# A minibinder against Cys-tRNA(Pro)/Cys-tRNA(Cys) deacylase

The starting design was a helical minibinder of 85 residues, lying with its second helix against the Cys-tRNA(Pro)/Cys-tRNA(Cys) deacylase from Eubacteriales. All structures and outcomes here were computed, so statements about binding describe predicted interface quality and were not tested by experiment.

Target sequence: MAKATKTNVLRHLDALKIPYETREYTVDDDNFDGKLVAEKVDLPAEMIYKTLVLVGDTLPHLVCVIPVELELDLKAVARAAGCKSVHMLPQKDLLPLTGYLRGGCSPIGMKKAFPTFVDSAAQHLERVSVSAGVRGCQVILAVDALVACTKAKFADLCRG

Starting binder sequence: SEELEARVEALIERIDALLDRILALIMEVEESGEDDEEWTRLQVLRQRGEQAVIRLRNRRDEANTRRLYAEKKAELERIEAELAQ

Structure prediction before any mutation:
């Protein structure tokens, strides 16, 4: 068995004794399309979730974990978070805030505990795939474990 | 070739060892709780090293492998130099 790179996410899961699997894939520097990730890792696209960080008017930062094929409904996110409005975190602020780069952002192992919301579609899954904290590696774990380790709440976050 | 493959594996081991060092430093900074700039610097270095290992493990043919080896060996040396600062 090839030795997997021990990322910050995997270190965090190991410390919590949470079981997981990993999938590595070849990265194209110019393409962040989530459908390509699904093909490369041989997982159903509906299992693959992307992590987005937002700024709210009453919450400095919040985290949304949604299917890679879908887009945020910012009004729905604001309602779930108890904010009047939310907007995407500027890309330049992602690394200093979270410790992750674009395409490698994970809800697991962030520097601080941010309010985290997982799209309600995940309630239909036993397992979910999110970034392992580096572009080119996904981690697969039980949905309940993801929710527990991030203290997430489920909400309807996506546009129809 | 077998020689190229052995060089790639040795490079991966070097990068993994560097990542272990960076991890230990990150843990020290997190335990102190107060040096956000050093934490961010260490995280950048860790991300670069992790990416290098991923790319080396997903090498395809001999030409791709020779290019990746040269690139990631140089990247390892840059990370080492930046860490020493």
């Amino acid at each position: 068995m090839a030795k997997a790179t021990k990322t910050n996410v995997l270190r965090h899961l190991d410390a919590l004794k949470i079981p997981y699997e990993t999938r590595e894939y070849t990265v194209d520097d110019d393409n962040f399309d989530g459908k390509l990730v699904a093909e490369k890792v041989d997982l159903p696209a509906e299992m693959i979730y992307k992590t987005l960080v937002l700024v709210g008017d009453t919450l400095p930062h919040l985290v949304c974990v949604i299917p890679v094929e879908l887009e945020l409904d910012l009004k729905a996110v604001a309602r779930a978070a108890g904010c009047k409005s939310v907007h995407m975190l500027p890309q330049k602020d992602l690394l200093p805030l979270t410790g992750y780069l674009r395409g490698g952002c994970s809800p697991i192992g962030m520097k601080k505990a941010f309010p985290t919301f997982v799209d309600s579609a995940a309630q239909h899954l036993e397992r979910v795939s999110v970034s392992a904290g580096v572009r080119g590696c996904q981690v697969i774990l039980a949905v309940d474990a993801l929710v527990a380790c991030t203290k997430a709440k489920f909400a309807d976050l996506c546009r129809g | 070739s077998e020689e190229l493959e052995a060089r790639v594996e040795a490079l991966i081991e070097r990068i993994d060892a560097l990542l272990d060092r960076i991890l230990a430093l990150i843990m020290e900074v997190e335990e102190s709780g107060e040096d956000d700039e050093e934490w961010t610097r260490l995280q950048v270095l860790r991300q670069r090293g992790e990416q290098a290992v991923i790319r080396l493990r997903n090498r395809r043919d001999e030409a791709n492998t020779r290019r990746l080896y040269a690139e990631k060996k140089a990247e390892l040396e840059r990370i080492e130099a930046e860490l020493a600062q």

At one end of helix 2, binder Asp36 and Trp39 met target Lys111. The middle of the helix crossed the target loops carrying Gly99 and Val134, and at the far end binder Arg57 reached target Lys3 and Thr5. Helix 1 contributed Leu23, which rested against target Arg11.

## Helix 2 and the Gly99 loop

Trial 1 introduced Gln47Asp in the middle of helix 2, a mutation expected to enhance affinity greatly. The glutamine had hydrogen-bonded to the backbone of target Gly99 and Gly133 and touched Leu101, whereas the aspartate kept only the Leu101 contact. Elsewhere, binder Trp39 reached target Pro96 and binder Asn58 bonded to target Glu24, while binder Val44 and Gln51 loosened their hold on target Leu95 and Arg135, respectively. A shorter side chain may have let the whole helix settle more favorably. This design became the reference, the running best on which further mutations were made.

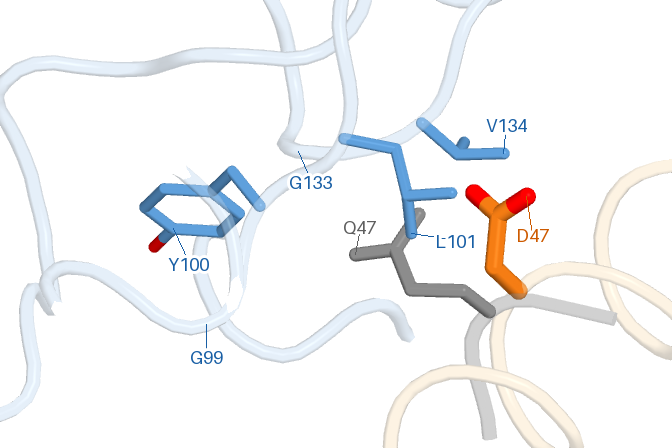
Gln47Asp beside target Gly99, Leu101 and Gly133, with the old side chain in gray, the new one in orange and target residues in blue. These views use one predicted model apiece and draw its polar contacts as dashes; some don't hold up in repeat predictions, and the text doesn't count them.

Trial 2 combined Thr40Glu/Arg46Leu, both on helix 2, and was expected to reduce affinity sharply. In the reference, Thr40 lay against target Leu95 and Arg46 donated a hydrogen bond to the backbone of target Gly99. The variant could not be placed reliably on the target. A charge beside a leucine and the loss of a hydrogen-bond donor were both plausible costs, but the trial did not separate them.

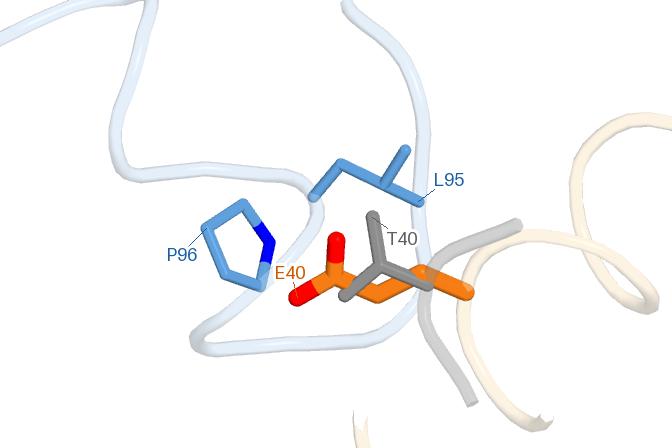
Thr40Glu beside target Leu95 and Pro96.

## The target's N-terminal segment

For Asp16Tyr/Arg57Asn, in trial 3, the prediction was a large reduction in affinity. Asp16 on helix 1 had only grazed target Thr5, while Arg57 had touched target Ala4 and formed a salt bridge with Glu24. No dependable bound arrangement emerged, leaving it unclear whether the bulky tyrosine, the short asparagine or both were responsible.

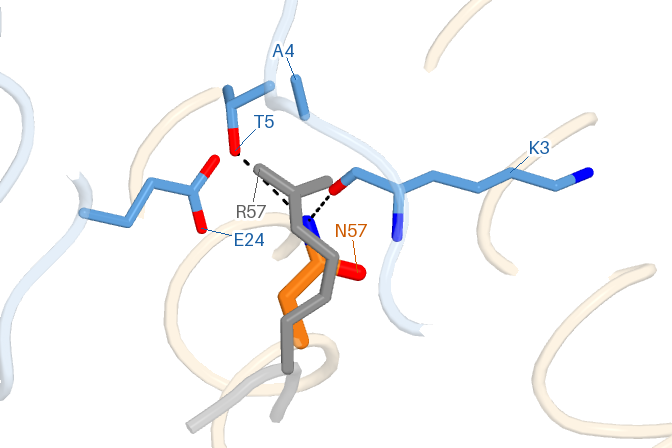
Arg57Asn near target Lys3, Ala4, Thr5 and Glu24.

Trial 4 made the single helix 1 mutation Leu23Phe, which was expected to enhance affinity. Leucine had contacted target Arg11 alone, but the phenyl ring extended across Thr7, Asn8 and Arg11. The broad, flat ring probably covered this surface more fully, enough to outweigh the loss of the bond between binder Asn58 and target Glu24. Phe23 joined Asp47 in the reference.

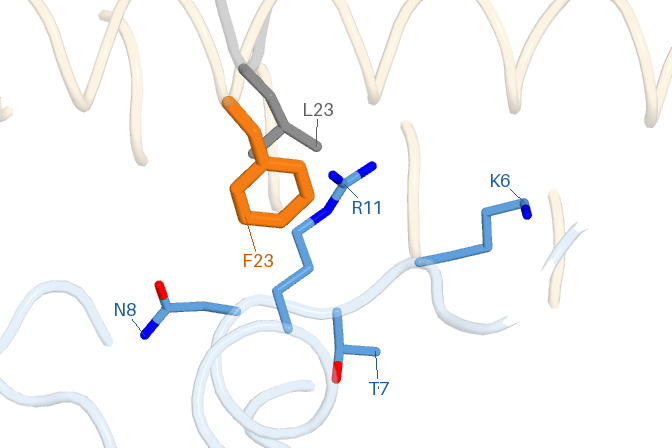
Leu23Phe against target Thr7, Asn8 and Arg11.

## The two ends of helix 2

With Trp39Gln in trial 5, predicted affinity fell steeply. The tryptophan had lain against target Pro96, Gly99 and Lys111, and without it the binder had no clearly defined position. An indole offers a wide face to proline, exposed backbone and the aliphatic part of lysine, which a slender, flexible glutamine presumably could not match.

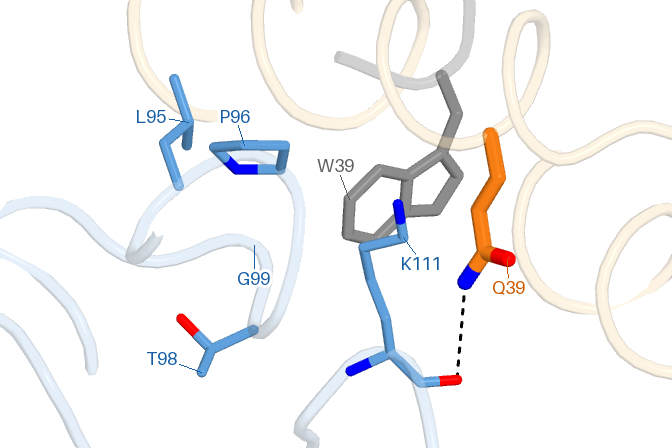
Trp39Gln among target Pro96, Gly99 and Lys111.

Trial 6, Trp39Thr/Asp47Met, was also expected to reduce affinity greatly. It removed the same ring and put a longer, nonpolar side chain where aspartate had met target Leu101. The modelled complex was too uncertain to show new contacts. Given trial 5, losing the tryptophan may have been sufficient, so methionine could not be judged separately.

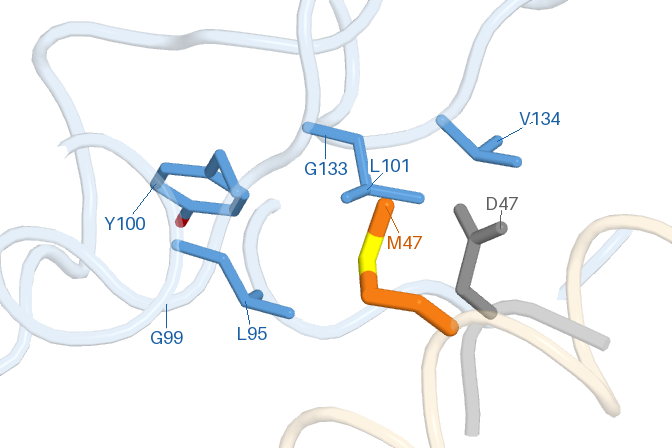
Asp47Met near target Gly99, Leu101 and Val134.

Trial 7 paired Arg57Lys/Arg60Tyr, and a large reduction in affinity was predicted. Lys57 exchanged the salt bridge with target Glu24 for hydrogen bonds to Thr5 and the Lys3 backbone. In the binder loop after helix 2, Arg60 had brushed target Thr26, whereas tyrosine found no lasting partner. Binder Asp20 also gained a salt bridge to target Lys6, and binder Glu50 a bond to the backbone of target Asn8. These contacts did not explain so large a loss.

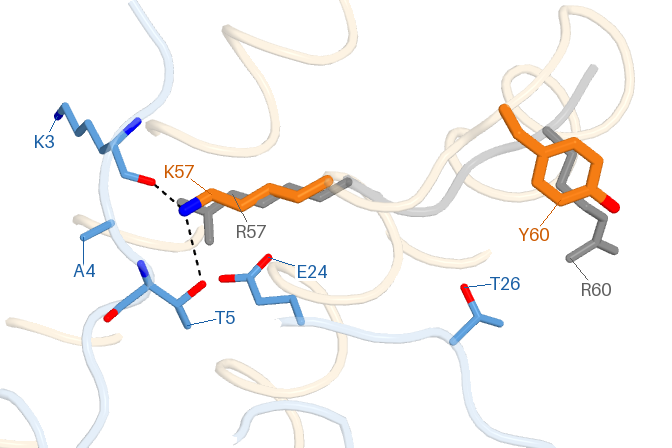
Arg57Lys/Arg60Tyr with target Lys3, Thr5, Glu24 and Thr26.

## Helix 1 and target Arg11

Phe23Ser, in trial 8, was expected to reduce affinity markedly. Where the ring had spanned target Thr7, Asn8 and Arg11, serine made only glancing contact with Arg11. Together with the leucine comparison, this suggested that position 23 contributed through the surface it covered.

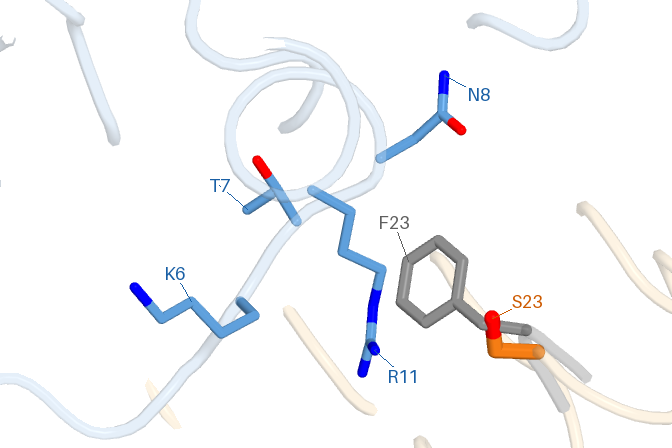
Phe23Ser facing target Thr7, Asn8 and Arg11.

Trial 9 tested Phe23Asp and likewise gave a steep drop in expected affinity. A carboxylate might in principle have paired with target Arg11, yet no trustworthy binding geometry was found. Complementary charge apparently could not replace the ring's contact with target Thr7, Asn8 and Arg11, and the reference kept Phe23.

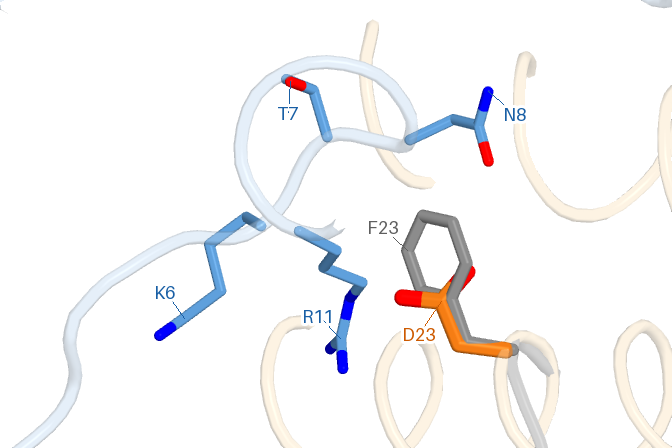
Phe23Asp, laid onto the earlier design's pose, near target Thr7, Asn8 and Arg11.

## The surface around target Leu95 and Lys111

Trial 10, Val44Ile/Lys72Tyr, left predicted affinity essentially unchanged. On helix 2, isoleucine's extra carbon turned a marginal contact with target Leu95 into a fuller one, and binder Asn58 regained its bond to target Glu24. Position 72 on helix 3 had no persistent target contact with either side chain. The added contacts brought no evident net benefit, and neither mutation was kept.

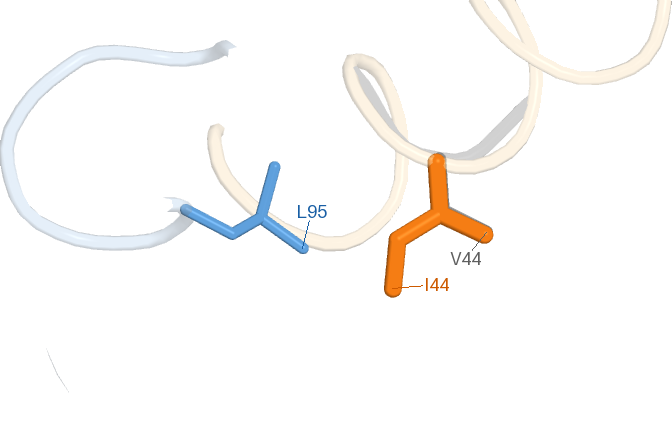
Val44Ile next to target Leu95.

In trial 11, Thr40Phe/Gln43Asn on helix 2 was expected to reduce affinity substantially. Phe40 touched target Pro96 as well as Leu95, and Asn43 kept the glutamine's contact with target Gly99. Binder Trp39, Glu50 and Ile54 even added contacts with target Thr98, Asn8 and Thr5, respectively. The contacts alone therefore offered no explanation, and the pair was discarded.

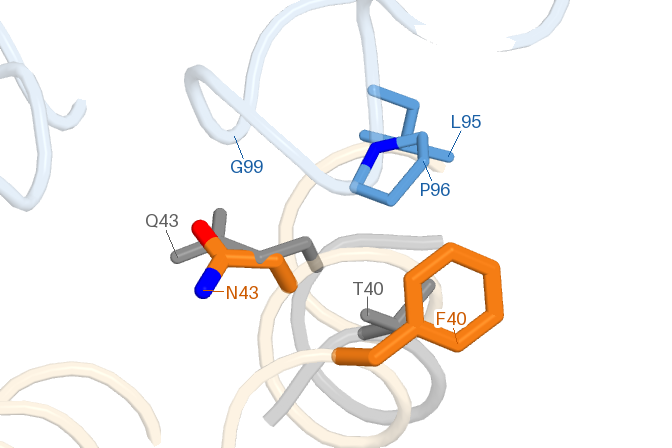
Thr40Phe/Gln43Asn beside target Leu95, Pro96 and Gly99.

Trial 12 tested Glu30Gln/Gln43Asn, and the prediction was enhanced affinity. On helix 1, Glu30 had scarcely reached target Lys111, whereas the neutral Gln30 settled against it. Asn43 again stayed on target Gly99. Binder Trp39 gained target Thr98, binder Arg46 met target Asn8, and binder Glu50 bonded to the backbone of that same asparagine. Both mutations entered the reference, although neither could be credited alone. Because Asn43 was acceptable here, the bulky Phe40 became the likelier cause of the loss in trial 11.

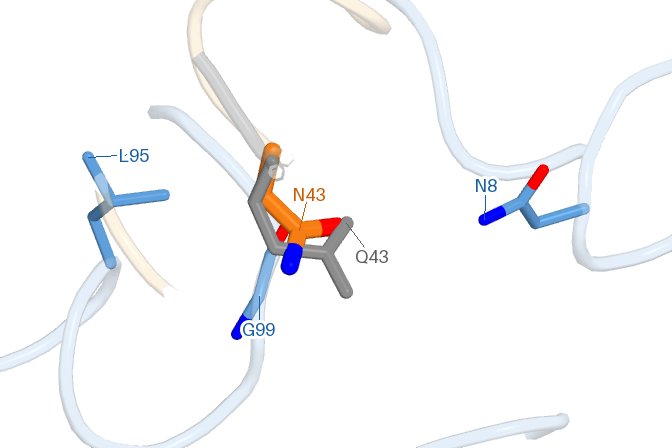
Gln43Asn with target Asn8, Leu95 and Gly99.

## Helix 2 beside target Thr5 and Glu24

Val53Ala/Arg57Gln, in trial 13, was expected to enhance affinity. Alanine preserved the valine's contact with target Thr5. Gln57 retained a hydrogen bond that arginine made to the target Lys3 backbone in the current reference, but gave up the packing against Lys3 and Ala4 and touched Glu24 without a salt bridge. Farther away, binder Asp16 paired with target Arg11, and binder Arg46 bonded to the backbone of target Gly133. Smaller side chains at this end may have allowed better seating elsewhere. Both were carried forward, showing that the Glu24 salt bridge was dispensable in this combination.

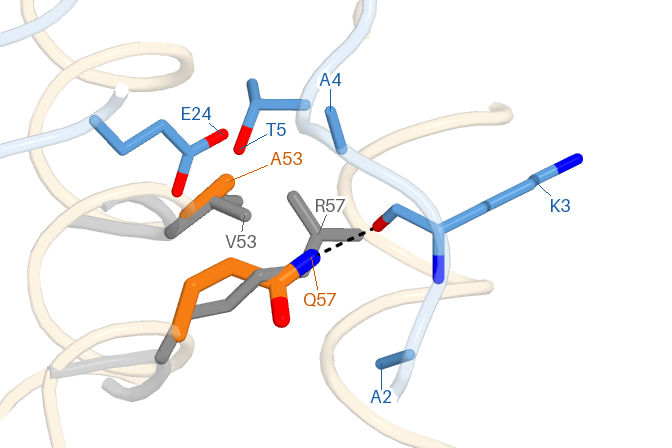
Val53Ala/Arg57Gln near target Lys3, Ala4, Thr5 and Glu24.

## The target backbone around Gly99

Trial 14 made Trp39Tyr, with no appreciable change in expected affinity. Tyrosine lost target Pro96 but still lay against Thr98, Gly99 and Lys111, and it added hydrogen bonds to the backbone of Thr98 and Lys111. Set beside the glutamine and threonine variants, this suggested that a large aromatic ring was the important feature. The reference retained tryptophan.

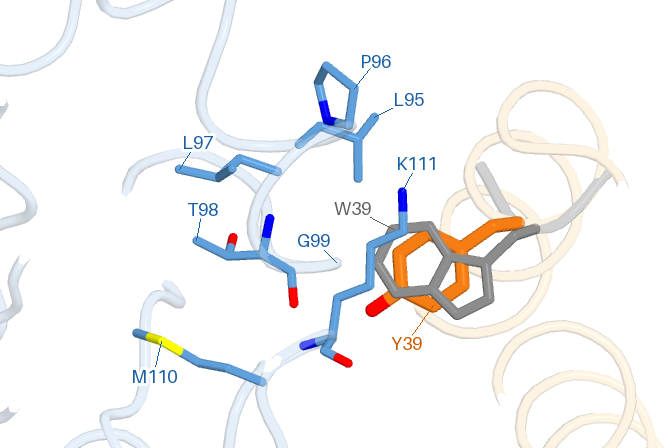
Trp39Tyr among target Pro96, Thr98, Gly99 and Lys111.

After Asp47Asn in trial 15, predicted affinity stayed about level. The amide kept the contact with target Leu101 and added a bond to the Gly99 backbone, while binder Val44 closed on target Leu95. In exchange, binder Phe23 lost target Asn8 and binder Arg46 lost its bond to target Gly133. Aspartate and asparagine are similar in size, so the gain in trial 1 probably owed more to length than to charge. Asp47 remained.

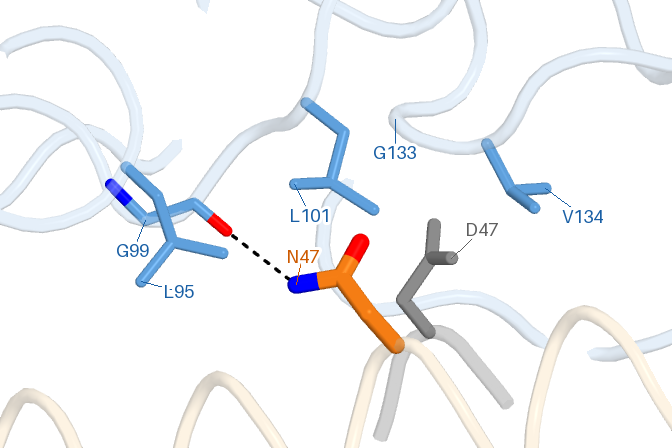
Asp47Asn beside target Gly99, Leu101 and Gly133.

Trial 16 introduced Asn43Phe, which was expected to reduce affinity greatly. The ring maintained the contact with target Gly99 and also reached Asn8, so lost contact was not an evident cause. It may have crowded a site that had accommodated the smaller, polar glutamine and asparagine. The mutation was not kept.

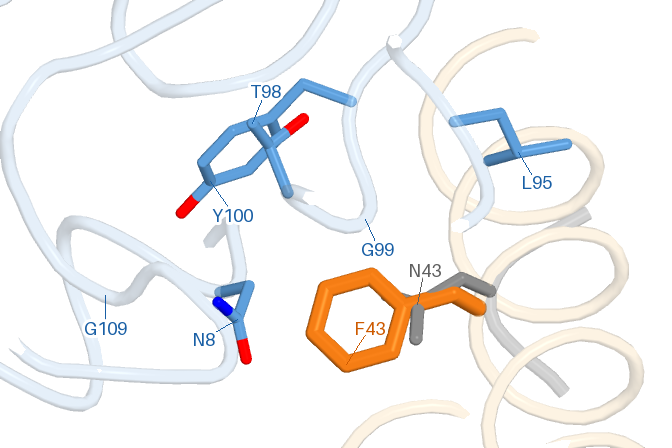
Asn43Phe near target Asn8, Thr98, Gly99 and Tyr100.

## The interface as a whole

The best design was the one from trial 13, carrying Leu23Phe/Glu30Gln/Gln43Asn/Gln47Asp/Val53Ala/Arg57Gln. Its interface was modelled with confidence, and the mutations together were expected to enhance affinity greatly over the start.

Final binder sequence: SEELEARVEALIERIDALLDRIFALIMEVQESGEDDEEWTRLNVLRDRGEQAAIRLQNRRDEANTRRLYAEKKAELERIEAELAQ

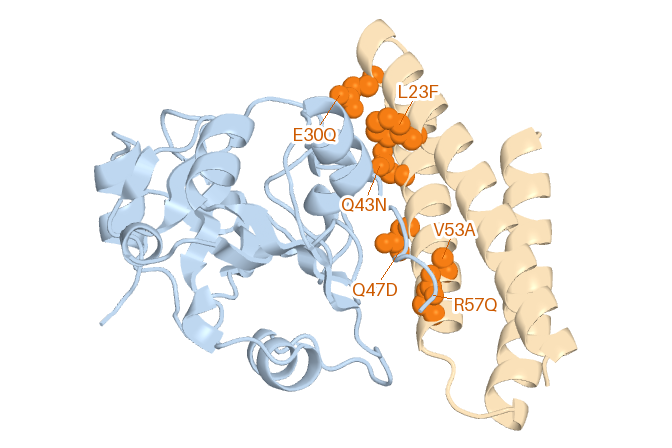
The final complex, with the target in pale blue, the binder in pale orange and side chains that differ from the start as orange spheres.

The predictions favored a binder with two aromatic anchors: phenylalanine at position 23 against target Asn8, Arg11 and His12, and tryptophan or tyrosine at 39 against target Gly99 and Lys111. Along helix 2, they favored a short aspartate or asparagine at 47 and an amide at 43. Gln30 was favored together with Asn43, and Ala53 together with Gln57. In the best model, binder Arg46 and Glu50 bonded to the target backbone, binder Asp16 and Asp20 paired with target Arg11, and binder Asp36 paired with target Lys111, although none of these was tested alone.

The predictions disfavored small or polar nonaromatic replacements for either anchor, as well as phenylalanine at 43 and probably at 40. Variants carrying Thr40Glu/Arg46Leu, Asp16Tyr/Arg57Asn or Arg57Lys/Arg60Tyr also fared poorly as pairs. Overall, the modelled target preferred broad rings at the two anchor sites and compact side chains at 40, 43 and 47, where helix 2 crossed its surface.